# Shaping a nanobody against RimM

The surface this nanobody covers on ribosome maturation factor RimM, from Erysipelotrichia, is made largely of loops, with pieces of helix and strand, and mixes aromatic and aliphatic side chains with polar ones.

Target sequence: MTHQYLLIGYVVGPFSLDGTLKILSKTDFAEQRYHPGNSLILFDPKKERSTTVHVVNFRASGSFDFVKFAEINSPEDAIKFKRFEVRAKKDYSLLSDDSYFFDDLIGCEVINEAGEALGIVGVVEQFPAHITLRIKREKQKDFFVPFIQVFIRNVDIKQKIIEINVIEGML

Starting nanobody: QVQLQESGGGLVQAGGSLRLSCAASGSSISKLDVGWYRQAPGKQREFVAISILRTTLYAGSVKGRFTISRDNAKNTVYLQMNSLEPEDTAVYYCNVVKGLTDYWGQGTQVTVSA

Predicted complex (target, then binder):
């Protein structure tokens, strides 16, 4: 399982003669996702095939995002993408900050970039340089992860998941 | 090299508010980990607030009274401190992490009187 892309919408069909797509919105960040020049993926879930597209302009109305892509220039082109998924690369810089306590890190599952479980946060230690996570593992020694973005790829307190960048010697 | 200068400390009565600022130079902080720590007399430096990626974490002792923020255009980190208590009396330090290196300011004194 890869976590490289997020679903941000479903293509409903063509909207205008210039090939603009009507997209059922599945994102709270449509303005940022459909910023002109951004690269997105139109994914066919039936054939598991992807087409890369580039945003020209965007307008939101109700539950729908109306997006002109540079590669789609007619209703005939646009209809080919009906029912495709619109996907964006994960970019954690687009999420708003969520506020938590550092004790909320205790009990989070720690995973690597491939989504494989590495252990559970057992202790959050406050030492002179950084907050450091002590990760407990079954039948293996605890290991330590400094809580800085060199090592921390993602923090999701609601799902109790911390994704880390594993480096040589860490485990 | 990142250089940090805190300001906004001072004397305030219990229940009052202060806004601490930390002006950074030498590097943009927009993609860096930023945080606030404090040290009371005779105690170890302790974590107050950190902003890492898009997640913000707070010490339990600040109980929703403090808010860390940043203004990337001004290259400045803030700590809004509300409902201050005498136990919040400390020197407050701004922290920025670039790569594996921590950068610290010289600190700003906050004193909360009863």
């Amino acid at each position: 399982m890869t976590h490289q892309y997020l679903l941000i919408g479903y293509v409903v069909g063509p909207f205008s003669l210039d090939g603009t797509l009507k997209i059922l919105s599945k994102t709270d960040f449509a303005e940022q996702r459909y910023h002109p020049g951004n690269s997105l993926i139109l994914f066919d879930p039936k054939k598991e095939r992807s087409t890369t597209v580039h945003v020209v302009n965007f307008r939101a109305s109700g539950s729908f995002d109306f997006v002109k892509f540079a590669e789609i220039n007619s209703p005939e082109d646009a209809i080919k993408f009906k029912r495709f998924e619109v996907r964006a690369k994960k970019d954690y810089s687009l999420l708003s900050d969520d506020s938590y306590f550092f004790d909320d890190l205790i009990g989070c599952e720690v995973i690597n970039e491939a989504g494989e479980a590495l252990g559970i946060v057992g202790v959050v230690e406050q030492f002179p340089a950084h907050i450091t996570l002590r990760i407990k593992r079954e039948k293996q020694k605890d290991f330590f992860v400094p809580f800085i973005q060199v090592f921390i790829r993602n923090v999701d307190i609601k799902q109790k998941i911390i994704e880390i960048n594993v480096i040589e010697g860490m485990l | 090299q990142v250089q940090l200068q805190e300001s906004g400390g001072g004397l305030v009565q219990a229940g009052g508010s202060l806004r601490l600022s930390c002006a950074a130079s030498g590097s943009s902080i927009s993609k860096l980990d930023v945080g606030w720590y404090r040290q009371a007399p005779g105690k170890q430096r302790e974590f107050v607030a950190i902003s890492i990626l898009r997640t913000t974490l707070y010490a339990g002792s600040v109980k929703g009274r403090f808010t860390i923020s940043r203004d990337n255009a001004k290259n400045t980190v803030y700590l809004q401190m509300n409902s201050l208590e005498p136990e919040d009396t400390a020197v407050y330090y701004c922290n920025v992490v670039k790569g594996l290196t921590d950068y610290w300011g010289q600190g700003t004194q906050v004193t909360v009187s009863a």

Numbering is sequential along each chain and follows no antibody scheme. The binder's CDR2 loop lies against target Tyr100, Phe102 and Phe147, CDR1 meets target Gln149, and CDR3 reaches target His130, Val150 and Phe151. Nothing here is measured: structures and effects on binding alike are computed.

## 1. R54L, Y58H and L100Q

What happens when R54L and Y58H in CDR2 join L100Q in CDR3? Predicted binding is far weaker. Originally, binder Arg54 rests against target Ser93 and Leu94, binder Tyr58 against target Ser99 and Phe101, and binder Leu100 against target Val150 and Phe151. Polar glutamine may suit that last, greasy patch poorly, but the mutant has no reliable placement and no single replacement can be blamed.

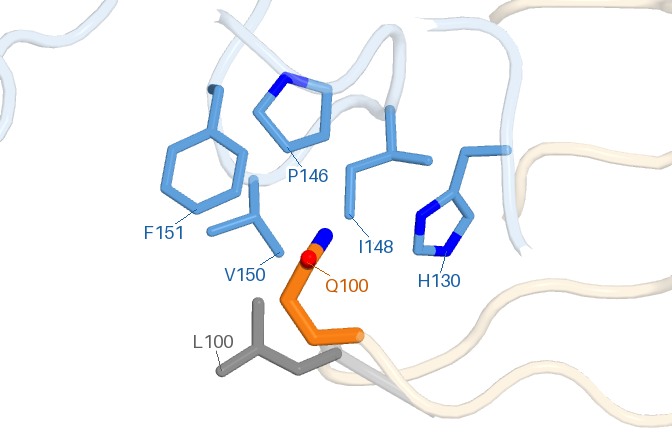
L100Q near target Val150 and Phe151, with the old side chain gray, the new one orange and target residues blue. The close-ups each come from a single predicted structure, whose polar contacts are dashed; some don't hold up in repeat predictions, and the text doesn't count them.

## 2. R54S

And R54S alone? It is expected to reduce affinity sharply, so the starting design remains the running best. Serine lacks both arginine's charge and the long chain that reaches target Ser93 and Leu94. Without a trustworthy model of the complex, the cause stays open.

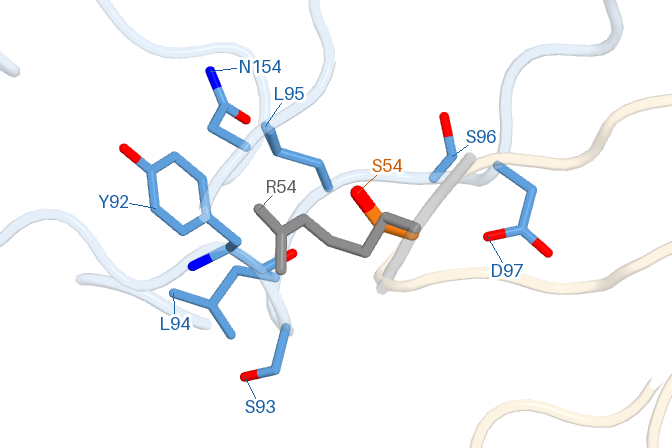
R54S beside target Ser93 and Leu94.

## 3. Y58Q

How does CDR2 take Y58Q? The modelled interface improves, and this mutant becomes the running best. Glutamine keeps the backbone hydrogen bonds to target Tyr100 and Phe102 and still leans on Phe101, so the ring appears dispensable. Its packing against target Ser99 goes, while binder Thr56 gains a hydrogen bond to that serine. In the framework, Tyr37 picks up target Pro128 and Ala129 as binder Phe47 loses target Gln126, suggesting that the nanobody settles a little differently.

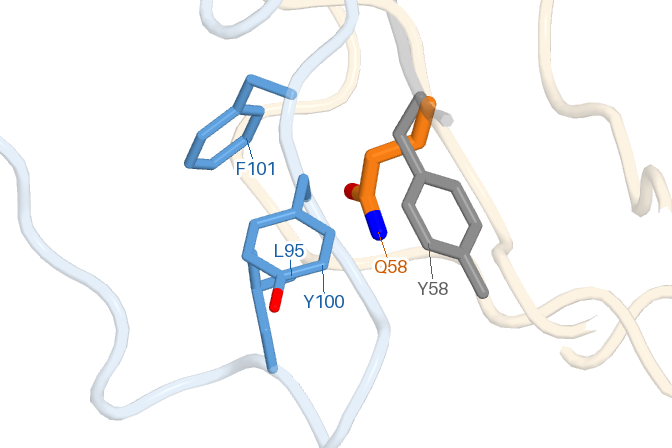
Y58Q with target Tyr100 and Phe101.

## 4. L57F

What does L57F do next door? The predicted effect is strongly negative. Binder Leu57 sits in a hydrophobic pocket formed by target Tyr100, Phe102, Leu105 and Phe147. Phenylalanine seems chemically suited to such company, yet the mutant cannot be placed with confidence, and the contacts do not say why.

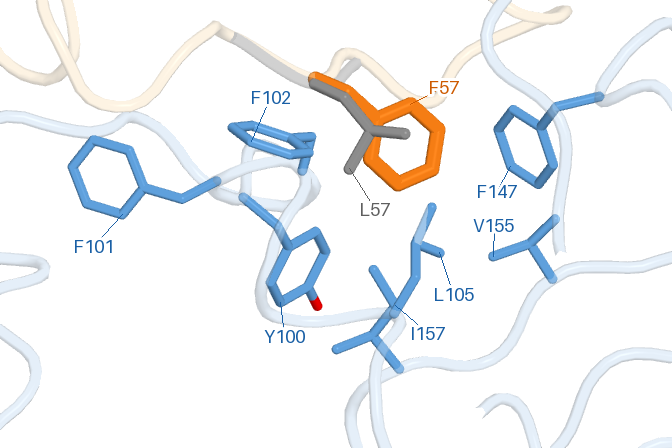
L57F among target Tyr100, Phe102, Leu105 and Phe147.

## 5. T56G

What follows from T56G, which removes a CDR2 side chain? The modelled interface deteriorates badly, leaving no dependable binding mode. Binder Thr56 pairs its backbone with target Asp98 and Tyr100 and hydrogen-bonds to Ser99. Glycine's flexibility may make that pairing harder to hold.

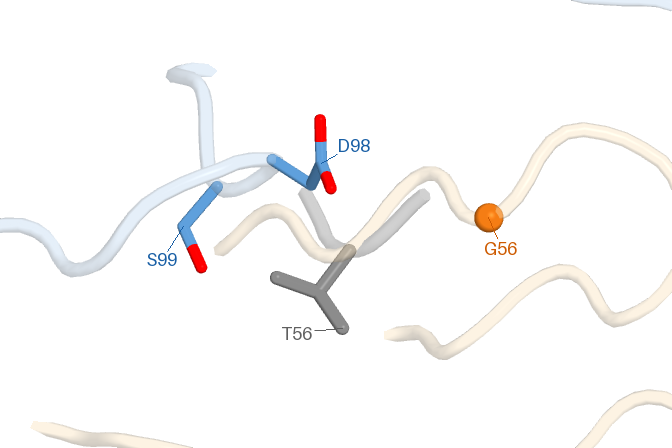
T56G beside target Asp98 and Ser99.

## 6. K31G, R54G and Q58Y

How do K31G, R54G and Q58Y fare together? They are expected to reduce affinity greatly. In the running best, CDR1 Lys31 makes a backbone hydrogen bond to target Gln149, and binder Arg54 only grazes target Asp98. The mutant's position is uncertain. The glycines may loosen their loops, and Q58Y undoes an earlier gain, but these effects cannot be separated.

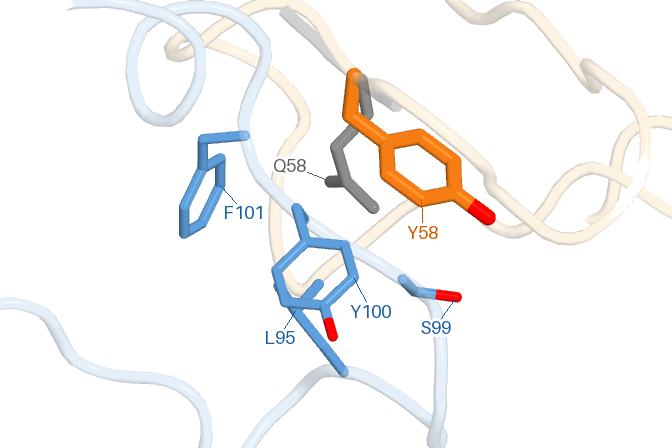
Q58Y near target Ser99, Tyr100 and Phe101.

## 7. D102N

What comes of neutralizing a CDR3 charge with D102N? Predicted binding is much weaker, with no convincing complex. Binder Asp102 lies against target His130 and hydrogen-bonds to it. Asparagine is similar in size, but may weaken that bond while offering no extra surface in return.

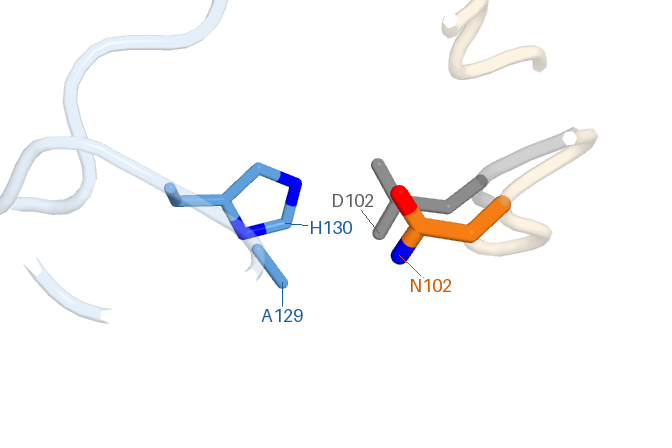
D102N beside target Ala129 and His130.

## 8. I50A, L57T and G99N

Where do I50A, L57T and G99N lead? Their predicted effect is heavily negative, and the binding geometry is unresolved. Binder Ile50 and Leu57 both cover target Phe147, while CDR3 Gly99 brushes target Ile148 and Val150. Alanine and threonine plausibly leave hydrophobic space unfilled, though the asparagine could also be responsible.

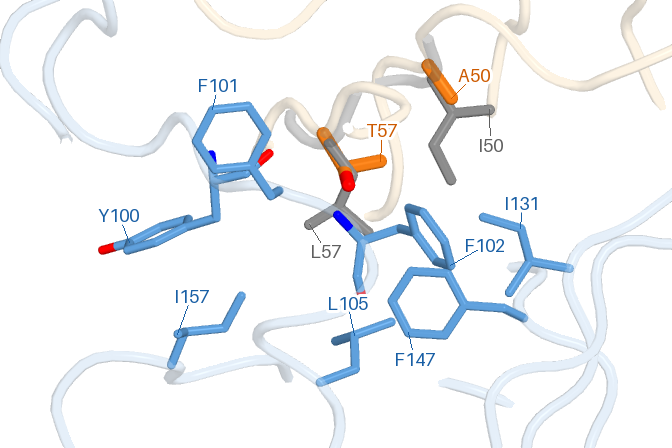
L57T and I50A near target Phe102, Leu105 and Phe147.

## 9. G99A

What does one methyl group do, in G99A? The modelled interface deteriorates severely, and no clear placement emerges. The faint contact of binder Gly99 with target Ile148 and Val150 hardly explains this. Perhaps CDR3 needs a backbone shape that glycine adopts most easily, which would also fit the mutant containing G99N.

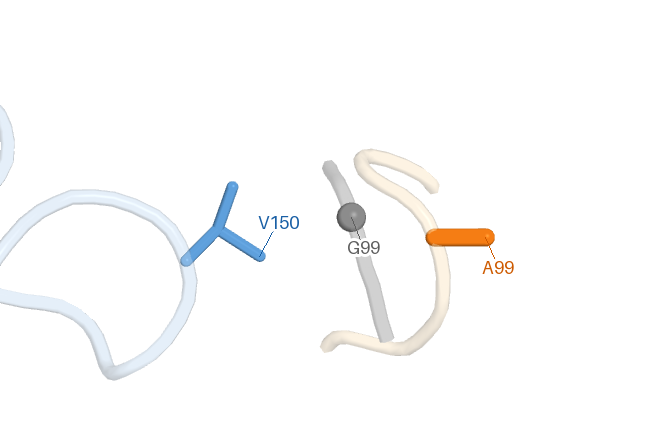
G99A near target Val150.

## 10. T56K

How about a long, charged side chain, with T56K? This replacement is expected to enhance affinity, and it enters the running best. Lysine keeps the backbone bond to target Tyr100 and lies along Ser99, giving up threonine's hydrogen bonds to Asp98 and Ser99. Binder Tyr37 and Trp104 lose target Ala129, and binder Thr55 loses target Tyr100, so the contacts alone do not account for the gain. Attraction to the acidic target Asp97 and Asp98 is one possibility.

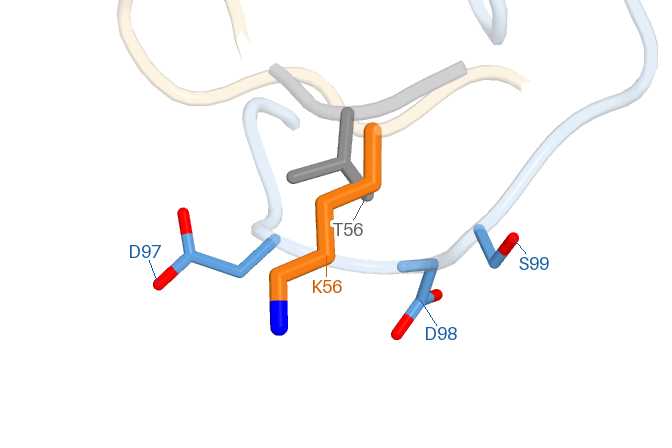
T56K beside target Asp97, Asp98 and Ser99.

## 11. L57F

With binder Lys56 in place, what does L57F do? Predicted binding is about the same, and the running best keeps leucine. The ring retains leucine's pocket contacts and reaches target Ile157. Binder Thr55 regains target Tyr100 and binder Lys56 bonds to the backbone of target Asp98, while binder Ile52 loses target Gln149. Set against mutant 4, this suggests that tolerance for the ring depends on its neighbor.

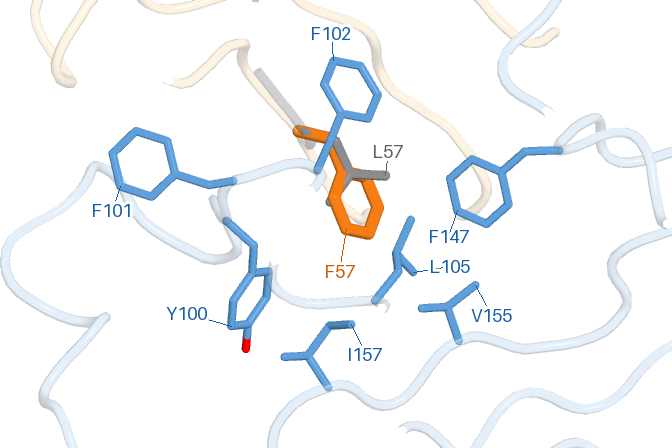
L57F among target Tyr100, Phe102, Phe147 and Ile157.

## 12. I50L

Does moving a branch in CDR2, with I50L, matter? The predicted effect is essentially neutral, and the running best stands. Isoleucine touches target Phe102 and Phe147, whereas leucine touches only Phe147. Their matching size and greasiness probably make them near equivalents here.

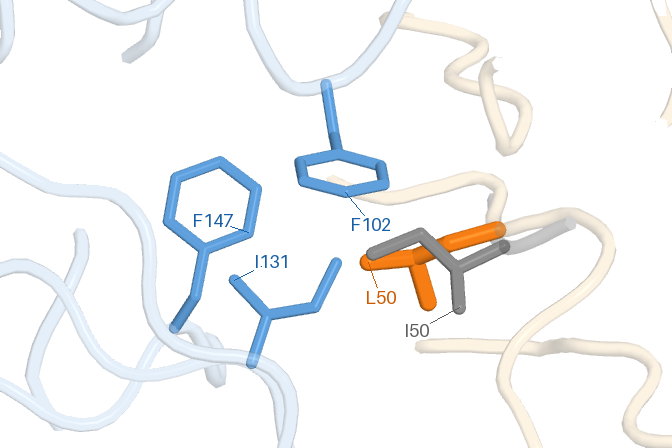
I50L with target Phe102, Ile131 and Phe147.

## 13. I50L, L57F and D102Y

What if I50L and L57F come together with D102Y? Predicted binding is stronger, and all three are carried forward. Binder Leu50 holds both target Phe102 and Phe147, and binder Phe57 extends to target Ile157. Binder Tyr102 loses aspartate's hydrogen bond but stays against target His130, where its broad ring may compensate. Binder Tyr37 and Trp104 recover target Ala129, and binder Thr55 recovers target Tyr100. It is tempting to credit the tyrosine, since the others are neutral singly, but the gain could depend on the combination.

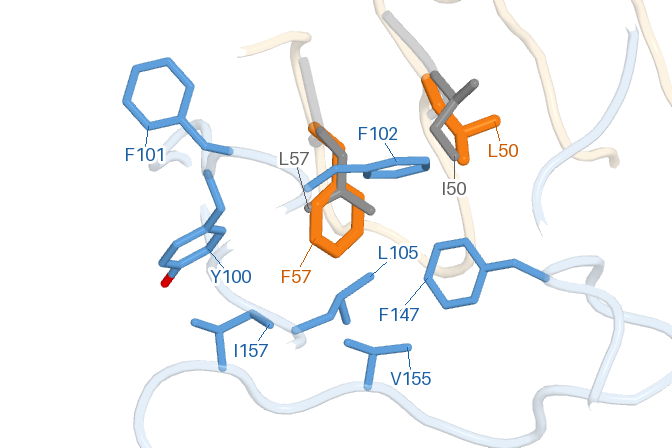
L57F and I50L among target Phe102, Leu105, Phe147 and Ile157.

## 14. R54Y

What does an aromatic ring bring, in R54Y? The predicted effect is steeply negative, with no credible docked arrangement. Binder Arg54 by now has no persistent contact with the target, so contacts cannot explain the loss. Every replacement tried here removes a positive charge, hinting at longer-range attraction or a role in shaping CDR2.

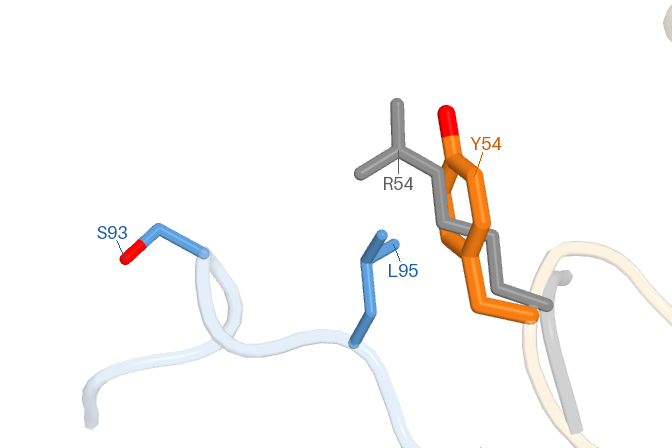
R54Y near target Ser93 and Leu95.

## 15. L50V, K56Y and F57Y

How does CDR2 respond to L50V, K56Y and F57Y? Predicted binding is far weaker, and the mutant's orientation is in doubt. Valine shortens the reach toward target Phe102 and Phe147, K56Y removes the charge beside target Ser99, and F57Y brings a hydroxyl to the hydrophobic pocket. Any of these might contribute.

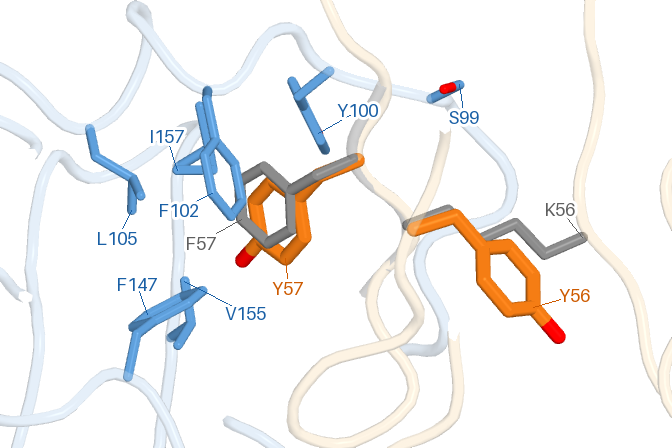
F57Y and K56Y near target Ser99, Tyr100, Leu105 and Phe147.

## 16. D33Y

And D33Y, in CDR1? It is expected to reduce affinity drastically. Binder Asp33 nestles against target Ile148 and Gln149, hydrogen-bonding to both the backbone and side chain of the latter. Bulky tyrosine probably cannot reproduce that close polar fit, although the mutant yields no reliable structure to check.

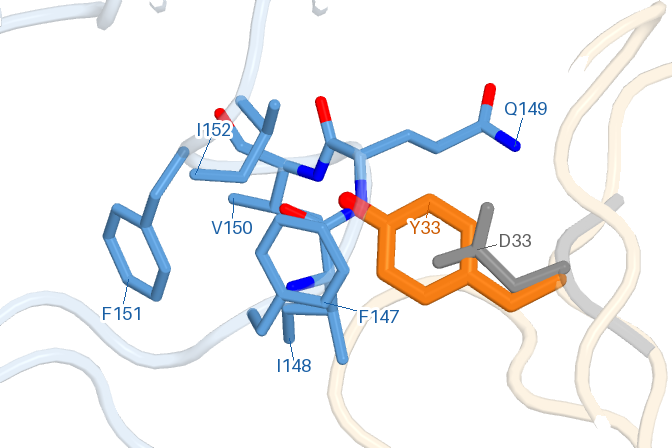
D33Y beside target Ile148 and Gln149.

## What this surface asks of a binder

The best design overall is mutant 13, which carries I50L, T56K, L57F, Y58Q and D102Y. Its interface is modelled with confidence, and its predicted binding is far stronger than the starting design's.

Final sequence: QVQLQESGGGLVQAGGSLRLSCAASGSSISKLDVGWYRQAPGKQREFVALSILRTKFQAGSVKGRFTISRDNAKNTVYLQMNSLEPEDTAVYYCNVVKGLTYYWGQGTQVTVSA

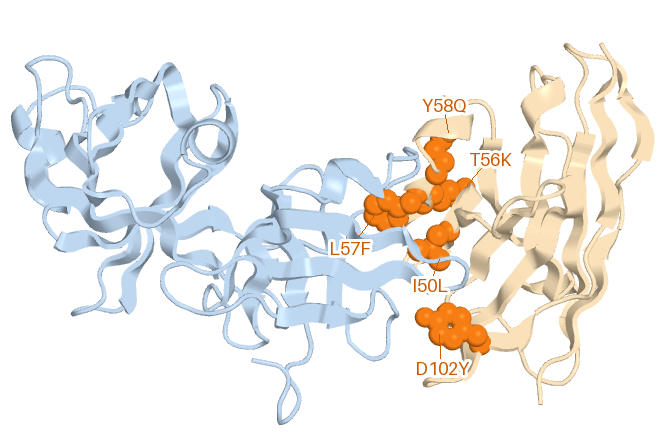
The final complex, with the target pale blue, the binder pale orange and side chains that differ from the start as orange spheres.

The predictions favor a CDR2 that pairs its backbone with target Tyr100 and Phe102, using lysine at binder position 56 and glutamine at 58. Alongside, hydrophobic binder residues at 50, 52 and 57 cover the patch around target Phe147. Leucine or isoleucine serves at 50, and leucine or phenylalanine at 57, the ring being tolerated only in designs with Lys56.

Around this core, they favor compact binder Asp33 against target Gln149, greasy binder Leu100 against target Val150 and Phe151, and aspartate or, in the final combination, tyrosine at binder position 102 against target His130. Within the binder, they argue against glycine at 56, asparagine at 102 and tyrosine at 33, and against replacing Arg54 or Gly99, however little those two appear to touch the target.